# Replacements in a minibinder against an ArnR1-like winged helix-turn-helix protein

The target is an archaeal ArnR1-like winged helix-turn-helix domain-containing protein.

Target sequence: MNPMRRQRDFPVTLYRILLYLSRMRSKDKNTKRLIRIERATGVDRKELKKILNSLVEAELVDIIDSGEVGRGGHPRVHWEITEAGKVWRSDIGRFIQLGQKMGEYPRSFFFLPSDEL

Starting binder: SEEEERQAEILKQFIFLIFEKLDKGEPISLDEARAYLENNGLKPERTAILMALVEGHVSGKLSADQLDDVLSDFYDDFEEDPEKYVKLFAKYLQ

A model of the two together, with the target as the first chain:
Amino acid sequence: MNPMRRQRDFPVTLYRILLYLSRMRSKDKNTKRLIRIERATGVDRKELKKILNSLVEAELVDIIDSGEVGRGGHPRVHWEITEAGKVWRSDIGRFIQLGQKMGEYPRSFFFLPSDEL
Amino acid sequence: SEEEERQAEILKQFIFLIFEKLDKGEPISLDEARAYLENNGLKPERTAILMALVEGHVSGKLSADQLDDVLSDFYDDFEEDPEKYVKLFAKYLQ
Repeated sequence: MNPMRRQRDFPVTLYRILLYLSRMRSKDKNTKRLIRIERATGVDRKELKKILNSLVEAELVDIIDSGEVGRGGHPRVHWEITEAGKVWRSDIGRFIQLGQKMGEYPRSFFFLPSDEL
Repeated sequence: SEEEERQAEILKQFIFLIFEKLDKGEPISLDEARAYLENNGLKPERTAILMALVEGHVSGKLSADQLDDVLSDFYDDFEEDPEKYVKLFAKYLQ
């Protein structure tokens, strides 16, 4: 199987999630809520939730409860990348770069889907 | 269900369009927003709620940040029980 030819290739998907959270580290918490991450990465919310949970369990990402309650009565949460997550993002980026040198990954894999306007 | 998945996709794409406008500081056309929801077949009660939220922003009752918050809240919990949130949000808009 050649997963490198699909937009949903796992290393690229992981890289994009970590990249987005890195970019938004200093931004308002709303930029790091589920719908915003989904928009930026193109990862469907069911899959995105699974990946985010795995990242939290691996301590590459933190889930943050702001203490606020949304209009639907549920706690508002968002995600923040950890220092370990930033290191992992860089390692995956190097992997993707090598894949590009081999002709297996297009250059677009370094960009978020939302960047390709 | 398959229909609820279709409804959720319409909702998601609509919110993405609204976020694009908010991020760029561009005005939102109420006619275009309503046409989008109706042409894609979002359920009328859901369309009414979303249009009331967008109208609240266009009229100055909701800031861009407040609209972002409310749409994000709506989407966060939509999958669990869409009919619950439709009823809850309808109550808040009255």

All structures, and all judgements of whether a change strengthens, weakens or preserves binding, are computed rather than measured.

## Trial 1: V70Y and S72A

V70Y with S72A is predicted to be tolerated, and the starting design remains the running best. In binder helix 4, Tyr70 rests against target Arg71 as valine does, and Ala72 keeps serine's contact with target Arg33. The serine hydroxyl therefore seems dispensable.

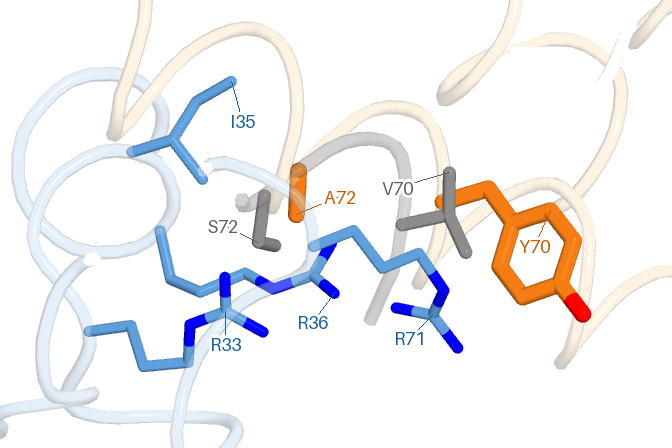
S72A and V70Y near target Arg33 and Arg71, with old side chains gray, new ones orange and target residues blue. The close-ups each come from a single predicted structure, whose polar contacts are dashed; the text goes by what most predictions agree on, which may be fewer bonds.

## Trial 2: F16W and D76N

With F16W and D76N, predicted binding is reduced. In the running best, binder Phe16 lies against target Ile35, Glu38 and Arg39, while binder Asp76 forms a salt bridge with target Arg33. The variant cannot be placed reliably, so crowding by tryptophan and loss of the negative charge are only possible explanations.

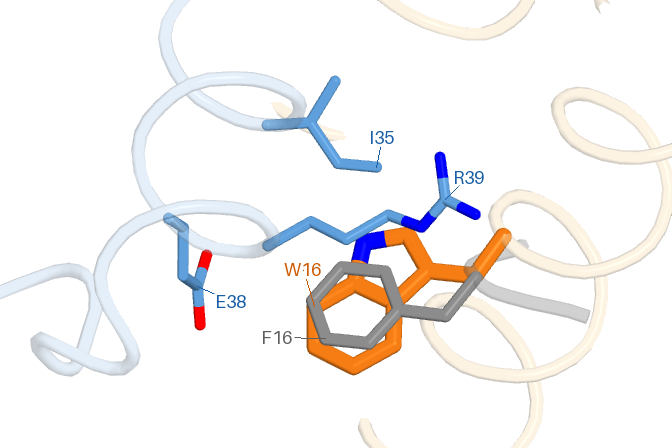
F16W beside target Ile35, Glu38 and Arg39.

## Trial 3: D73K and E80I

D73K with E80I is predicted to be severely damaging. Binder Asp73 pairs with target Arg33 and Arg76 and hydrogen-bonds to the target Arg71 backbone, whereas binder Glu80 only grazes target His74. No dependable complex emerges, but a lysine between two arginines would probably turn attraction into repulsion.

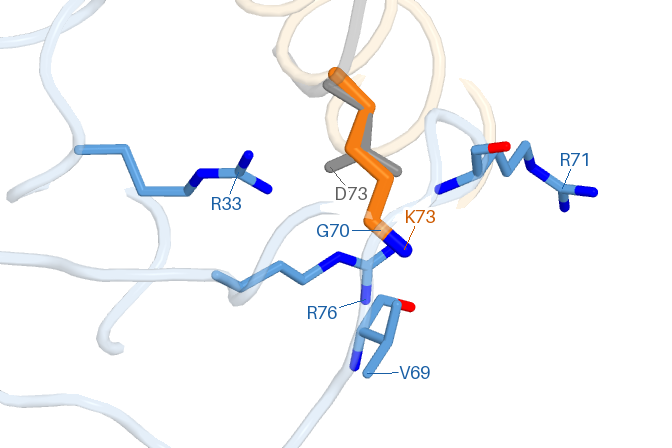
D73K, overlaid on the earlier pose, among target Arg33, Arg71 and Arg76.

## Trial 4: E20L and Y75R

Predicted affinity falls sharply with E20L and Y75R. Binder Glu20 forms a salt bridge with target Arg39. Binder Tyr75 nestles against target Ile35, Glu38 and Arg45, hydrogen-bonding to the latter two. The variant's placement is uncertain, but leucine cannot pair charges, and arginine may be a poor substitute for a ring beside target Arg45.

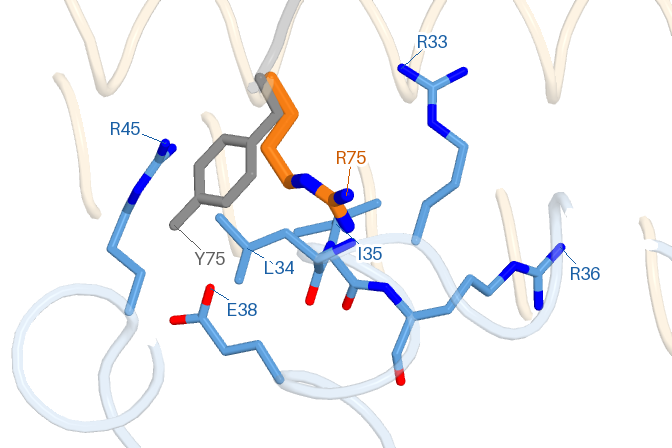
Y75R, overlaid on the earlier pose, near target Ile35, Glu38 and Arg45.

## Trial 5: K12R and D77L

The K12R and D77L variant underperforms in silico. Binder Arg12 keeps lysine's salt bridge to target Glu38 but not its close packing. Binder Leu77 touches target Gly72 as well as His74, aspartate's partner, while binder Tyr85 loses its contact with that glycine. Either packing loss could matter.

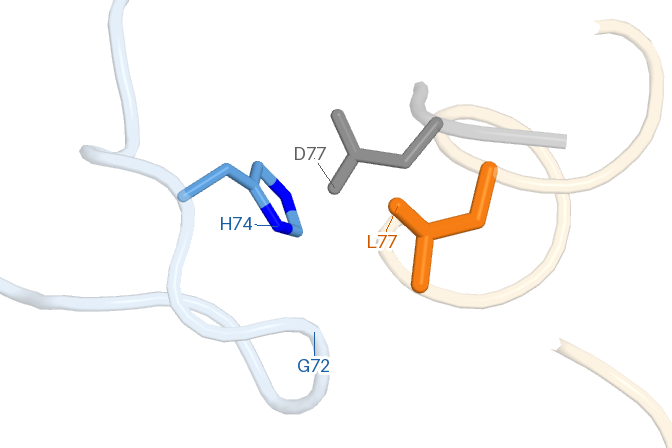
D77L beside target Gly72 and His74.

## Trial 6: F19W and K84Y

F19W with K84Y is predicted to be damaging. Phe19, in binder helix 1, sits against target Ile35, Arg36 and Arg39, while binder Lys84 has no lasting target contact. Tryptophan may be too bulky for this patch, although the variant gives no trustworthy arrangement in which to check.

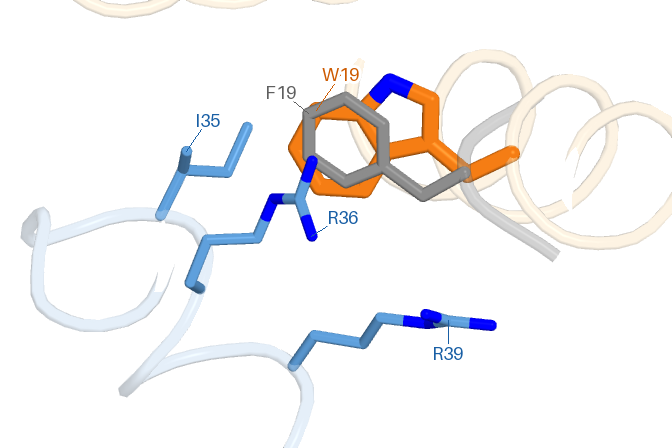
F19W beside target Ile35, Arg36 and Arg39.

## Trial 7: D68Q and L88Q

D68Q and L88Q leave predicted binding essentially unchanged and are not carried forward. Binder Gln68 trades aspartate's salt bridge with target Arg36 for a hydrogen bond and packing, which suggests that a neutral polar group can serve here. Binder Gln88 makes fainter contact with target Gly72 than leucine does.

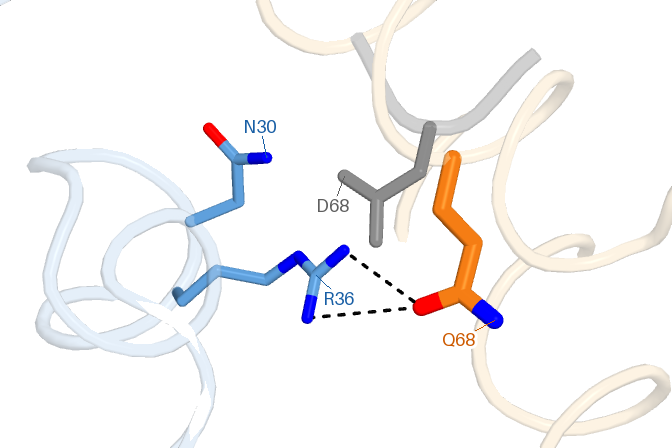
D68Q near target Asn30 and Arg36.

## Trial 8: E5D and D77Y

E5D with D77Y is predicted to be tolerated, without displacing the running best. The shorter binder Asp5 loses glutamate's salt bridge to target Lys46. Binder Tyr77 stays against target His74 and adds a hydrogen bond to its backbone. These effects may cancel, or both may be minor.

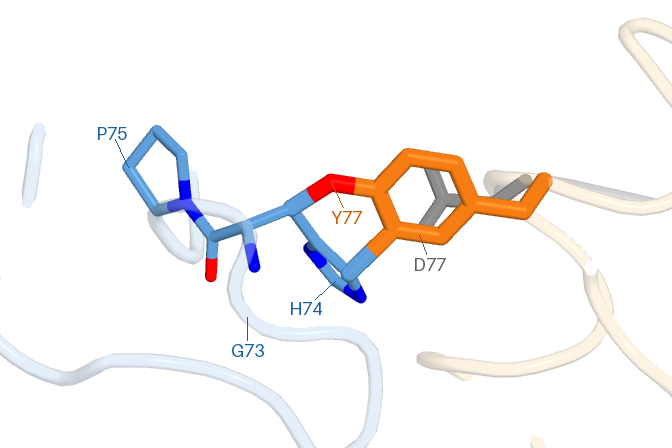
D77Y beside target Gly73, His74 and Pro75.

## Trial 9: D77G and Y92E

With D77G and Y92E, predicted affinity rises sharply, and the variant becomes the running best. In binder helix 5, Tyr92 simply leans on target Arg71, whereas Glu92 forms a salt bridge with it. Binder Gly77 gives up most of aspartate's contact with target His74. The new charge pair is a plausible source of the gain, but neither replacement is tested alone.

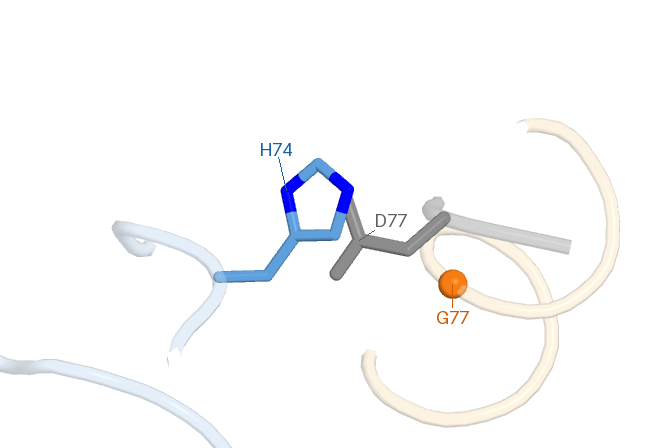
D77G beside target His74.

## Trial 10: E20L and E79Q

E20L with E79Q greatly reduces predicted binding. In the running best, binder Glu20 scarcely reaches target Arg39, but Glu79, in a binder loop, forms salt bridges with target Arg45 and Lys49. Neutralizing Glu79 may thus be the larger cost, though the variant's binding geometry is unresolved.

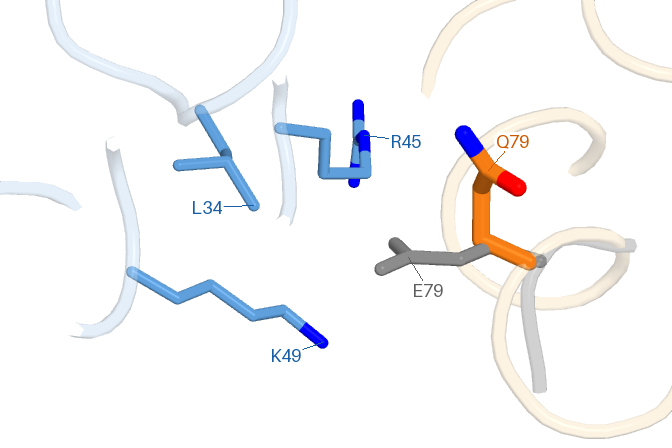
E79Q near target Leu34, Arg45 and Lys49.

## Trial 11: D68S and D73P

The D68S and D73P variant underperforms badly in silico. It removes the acids that pair with target Arg36 (binder Asp68) and with target Arg33 and Arg76 (binder Asp73). Proline may also distort binder helix 4, but there is no reliable model of the complex to show this.

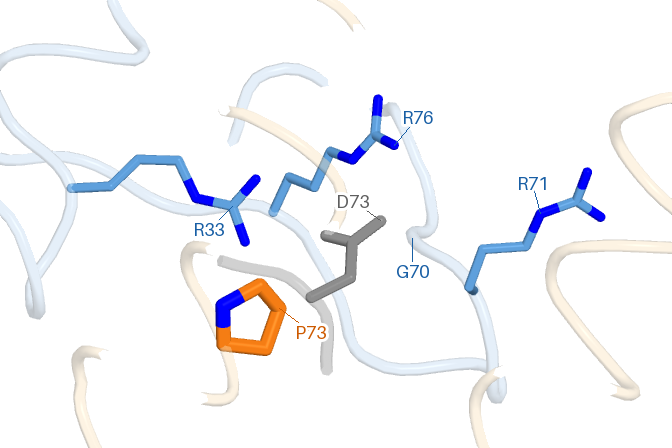
D73P, overlaid on the earlier pose, among target Arg33, Arg71 and Arg76.

## Trial 12: V70Y and Y85H

The modelled interface improves with V70Y and Y85H, and both join the running best. Binder Val70 hardly reaches target Arg71, whereas Tyr70 lies against it and hydrogen-bonds to it. Binder His85 still touches target Gly72 but lacks tyrosine's hydrogen bond there and its contact with target His74. Tyr70 may help hold the arginine, yet it brings no gain in trial 1, so any benefit would depend on the accompanying replacements.

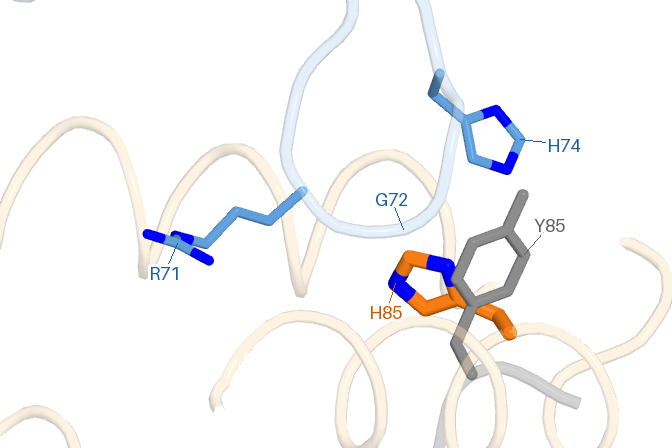
Y85H near target Arg71, Gly72 and His74.

## Trial 13: E79Q and H85I

With E79Q and H85I, the modelled interface deteriorates greatly. Binder Gln79 touches target Arg45 but lacks glutamate's salt bridge to target Lys49, and binder Ile85 only brushes target Gly72, where histidine sits closely. Binder Tyr75 also loses its hydrogen bonds to target Glu38 and Arg45. New salt bridges elsewhere apparently fail to compensate.

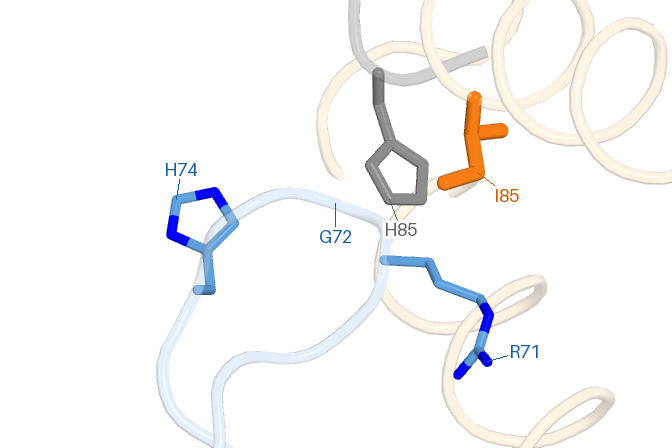
H85I near target Arg71, Gly72 and His74.

## Trial 14: D68Y and E79Q

Predicted affinity falls with D68Y and E79Q. Binder Tyr68 rests on target Arg36 without aspartate's salt bridge, and binder Asp23 loses its bridge to the same arginine. Binder Gln79 again gives up the pairing with target Lys49. Poorer charge matching at both sites is a likely cause.

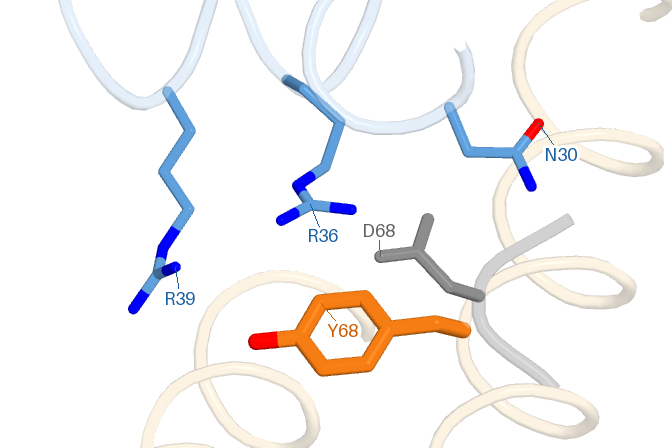
D68Y near target Asn30, Arg36 and Arg39.

## Trial 15: D69S and F78Q

The D69S and F78Q variant outperforms the running best in silico and takes its place. Binder Ser69 exchanges aspartate's salt bridge with target Arg33 for a hydrogen bond and keeps the backbone bond to it. Binder Gln78 loses phenylalanine's backbone hydrogen bond to target Arg45. These local changes do not explain the gain, which may be indirect: binder Glu79 now pairs with target Arg45, and binder His85 hydrogen-bonds to the target Gly72 backbone.

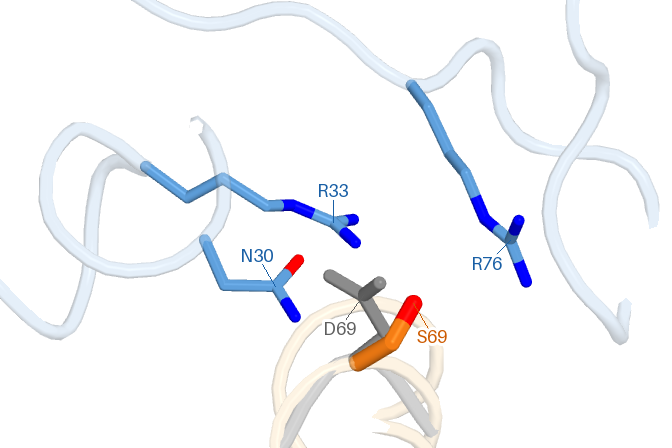
D69S near target Asn30, Arg33 and Arg76.

## Trial 16: D65T and D73F

D65T with D73F is predicted to be highly damaging. Binder Thr65 preserves aspartate's backbone hydrogen bond to target Asn30. Binder Phe73 touches target Gly70 and Arg76 but forfeits the salt bridges to target Arg33 and Arg76 and the bond to the target Arg71 backbone. Binder Ser69 also loses its hydrogen bonds to target Arg33. Packing seems unable to replace this polar network.

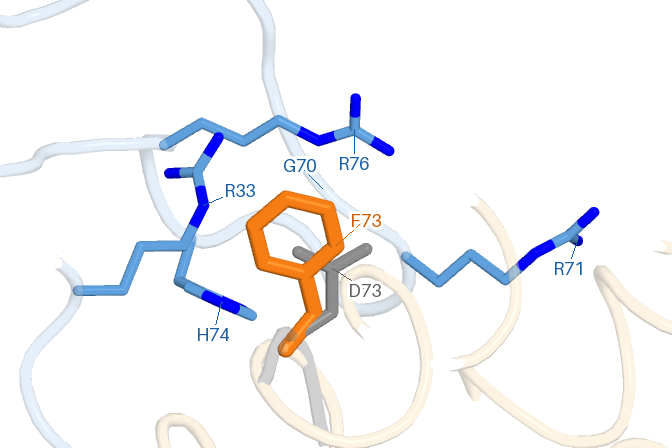
D73F among target Arg33, Gly70, Arg71 and Arg76.

## Trial 17: D73I and D76K

Predicted binding is much reduced by D73I and D76K. In the running best, both binder aspartates pair with target Arg33, and Asp76 also contacts target His74. The variant finds no convincing placement, plausibly because it removes both acids and brings a positive charge toward that arginine.

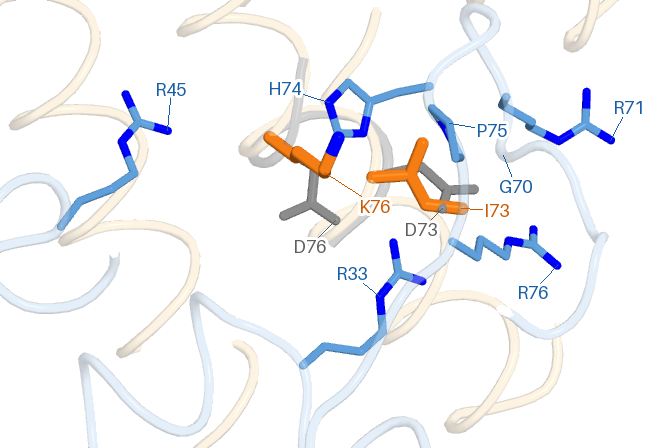
D76K and D73I, overlaid on the earlier pose, near target Arg33, His74 and Arg76.

## The overall best design

The design from trial 15 ranks highest, with predicted binding far better than that of the start. It carries D69S, V70Y, D77G, F78Q, Y85H and Y92E.

Final binder: SEEEERQAEILKQFIFLIFEKLDKGEPISLDEARAYLENNGLKPERTAILMALVEGHVSGKLSADQLDSYLSDFYDGQEEDPEKHVKLFAKELQ

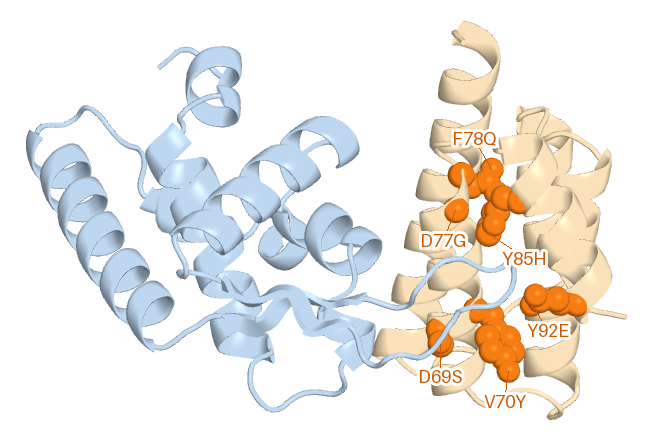
The final complex, with the target pale blue, the binder pale orange and side chains that differ from the start as orange spheres.

## What this target wants from a binder

The predictions favor well-placed acids facing the target's basic surface, although paired replacements make each position's role an inference. The strongest cases are binder Asp73, between target Arg33 and Arg76, and binder Glu79, beside target Arg45 and Lys49: every variant replacing either underperforms. Binder Asp23, Asp68 and Asp76 add salt bridges, but neutral Gln68 is tolerated, and the best design has serine at 69 and glycine at 77 instead of acids.

Around target Ile35, the predictions favor the aromatic rings of binder Phe16, Phe19 and Tyr75. At the target's Arg71 and Gly72 loop, they favor binder Tyr70, His85 and Glu92, which together supply packing and hydrogen bonds.

They argue against tryptophan at binder positions 16 and 19, positive charge at 73, 75 or 76, nonpolar residues at 73, and loss of the acid at 79.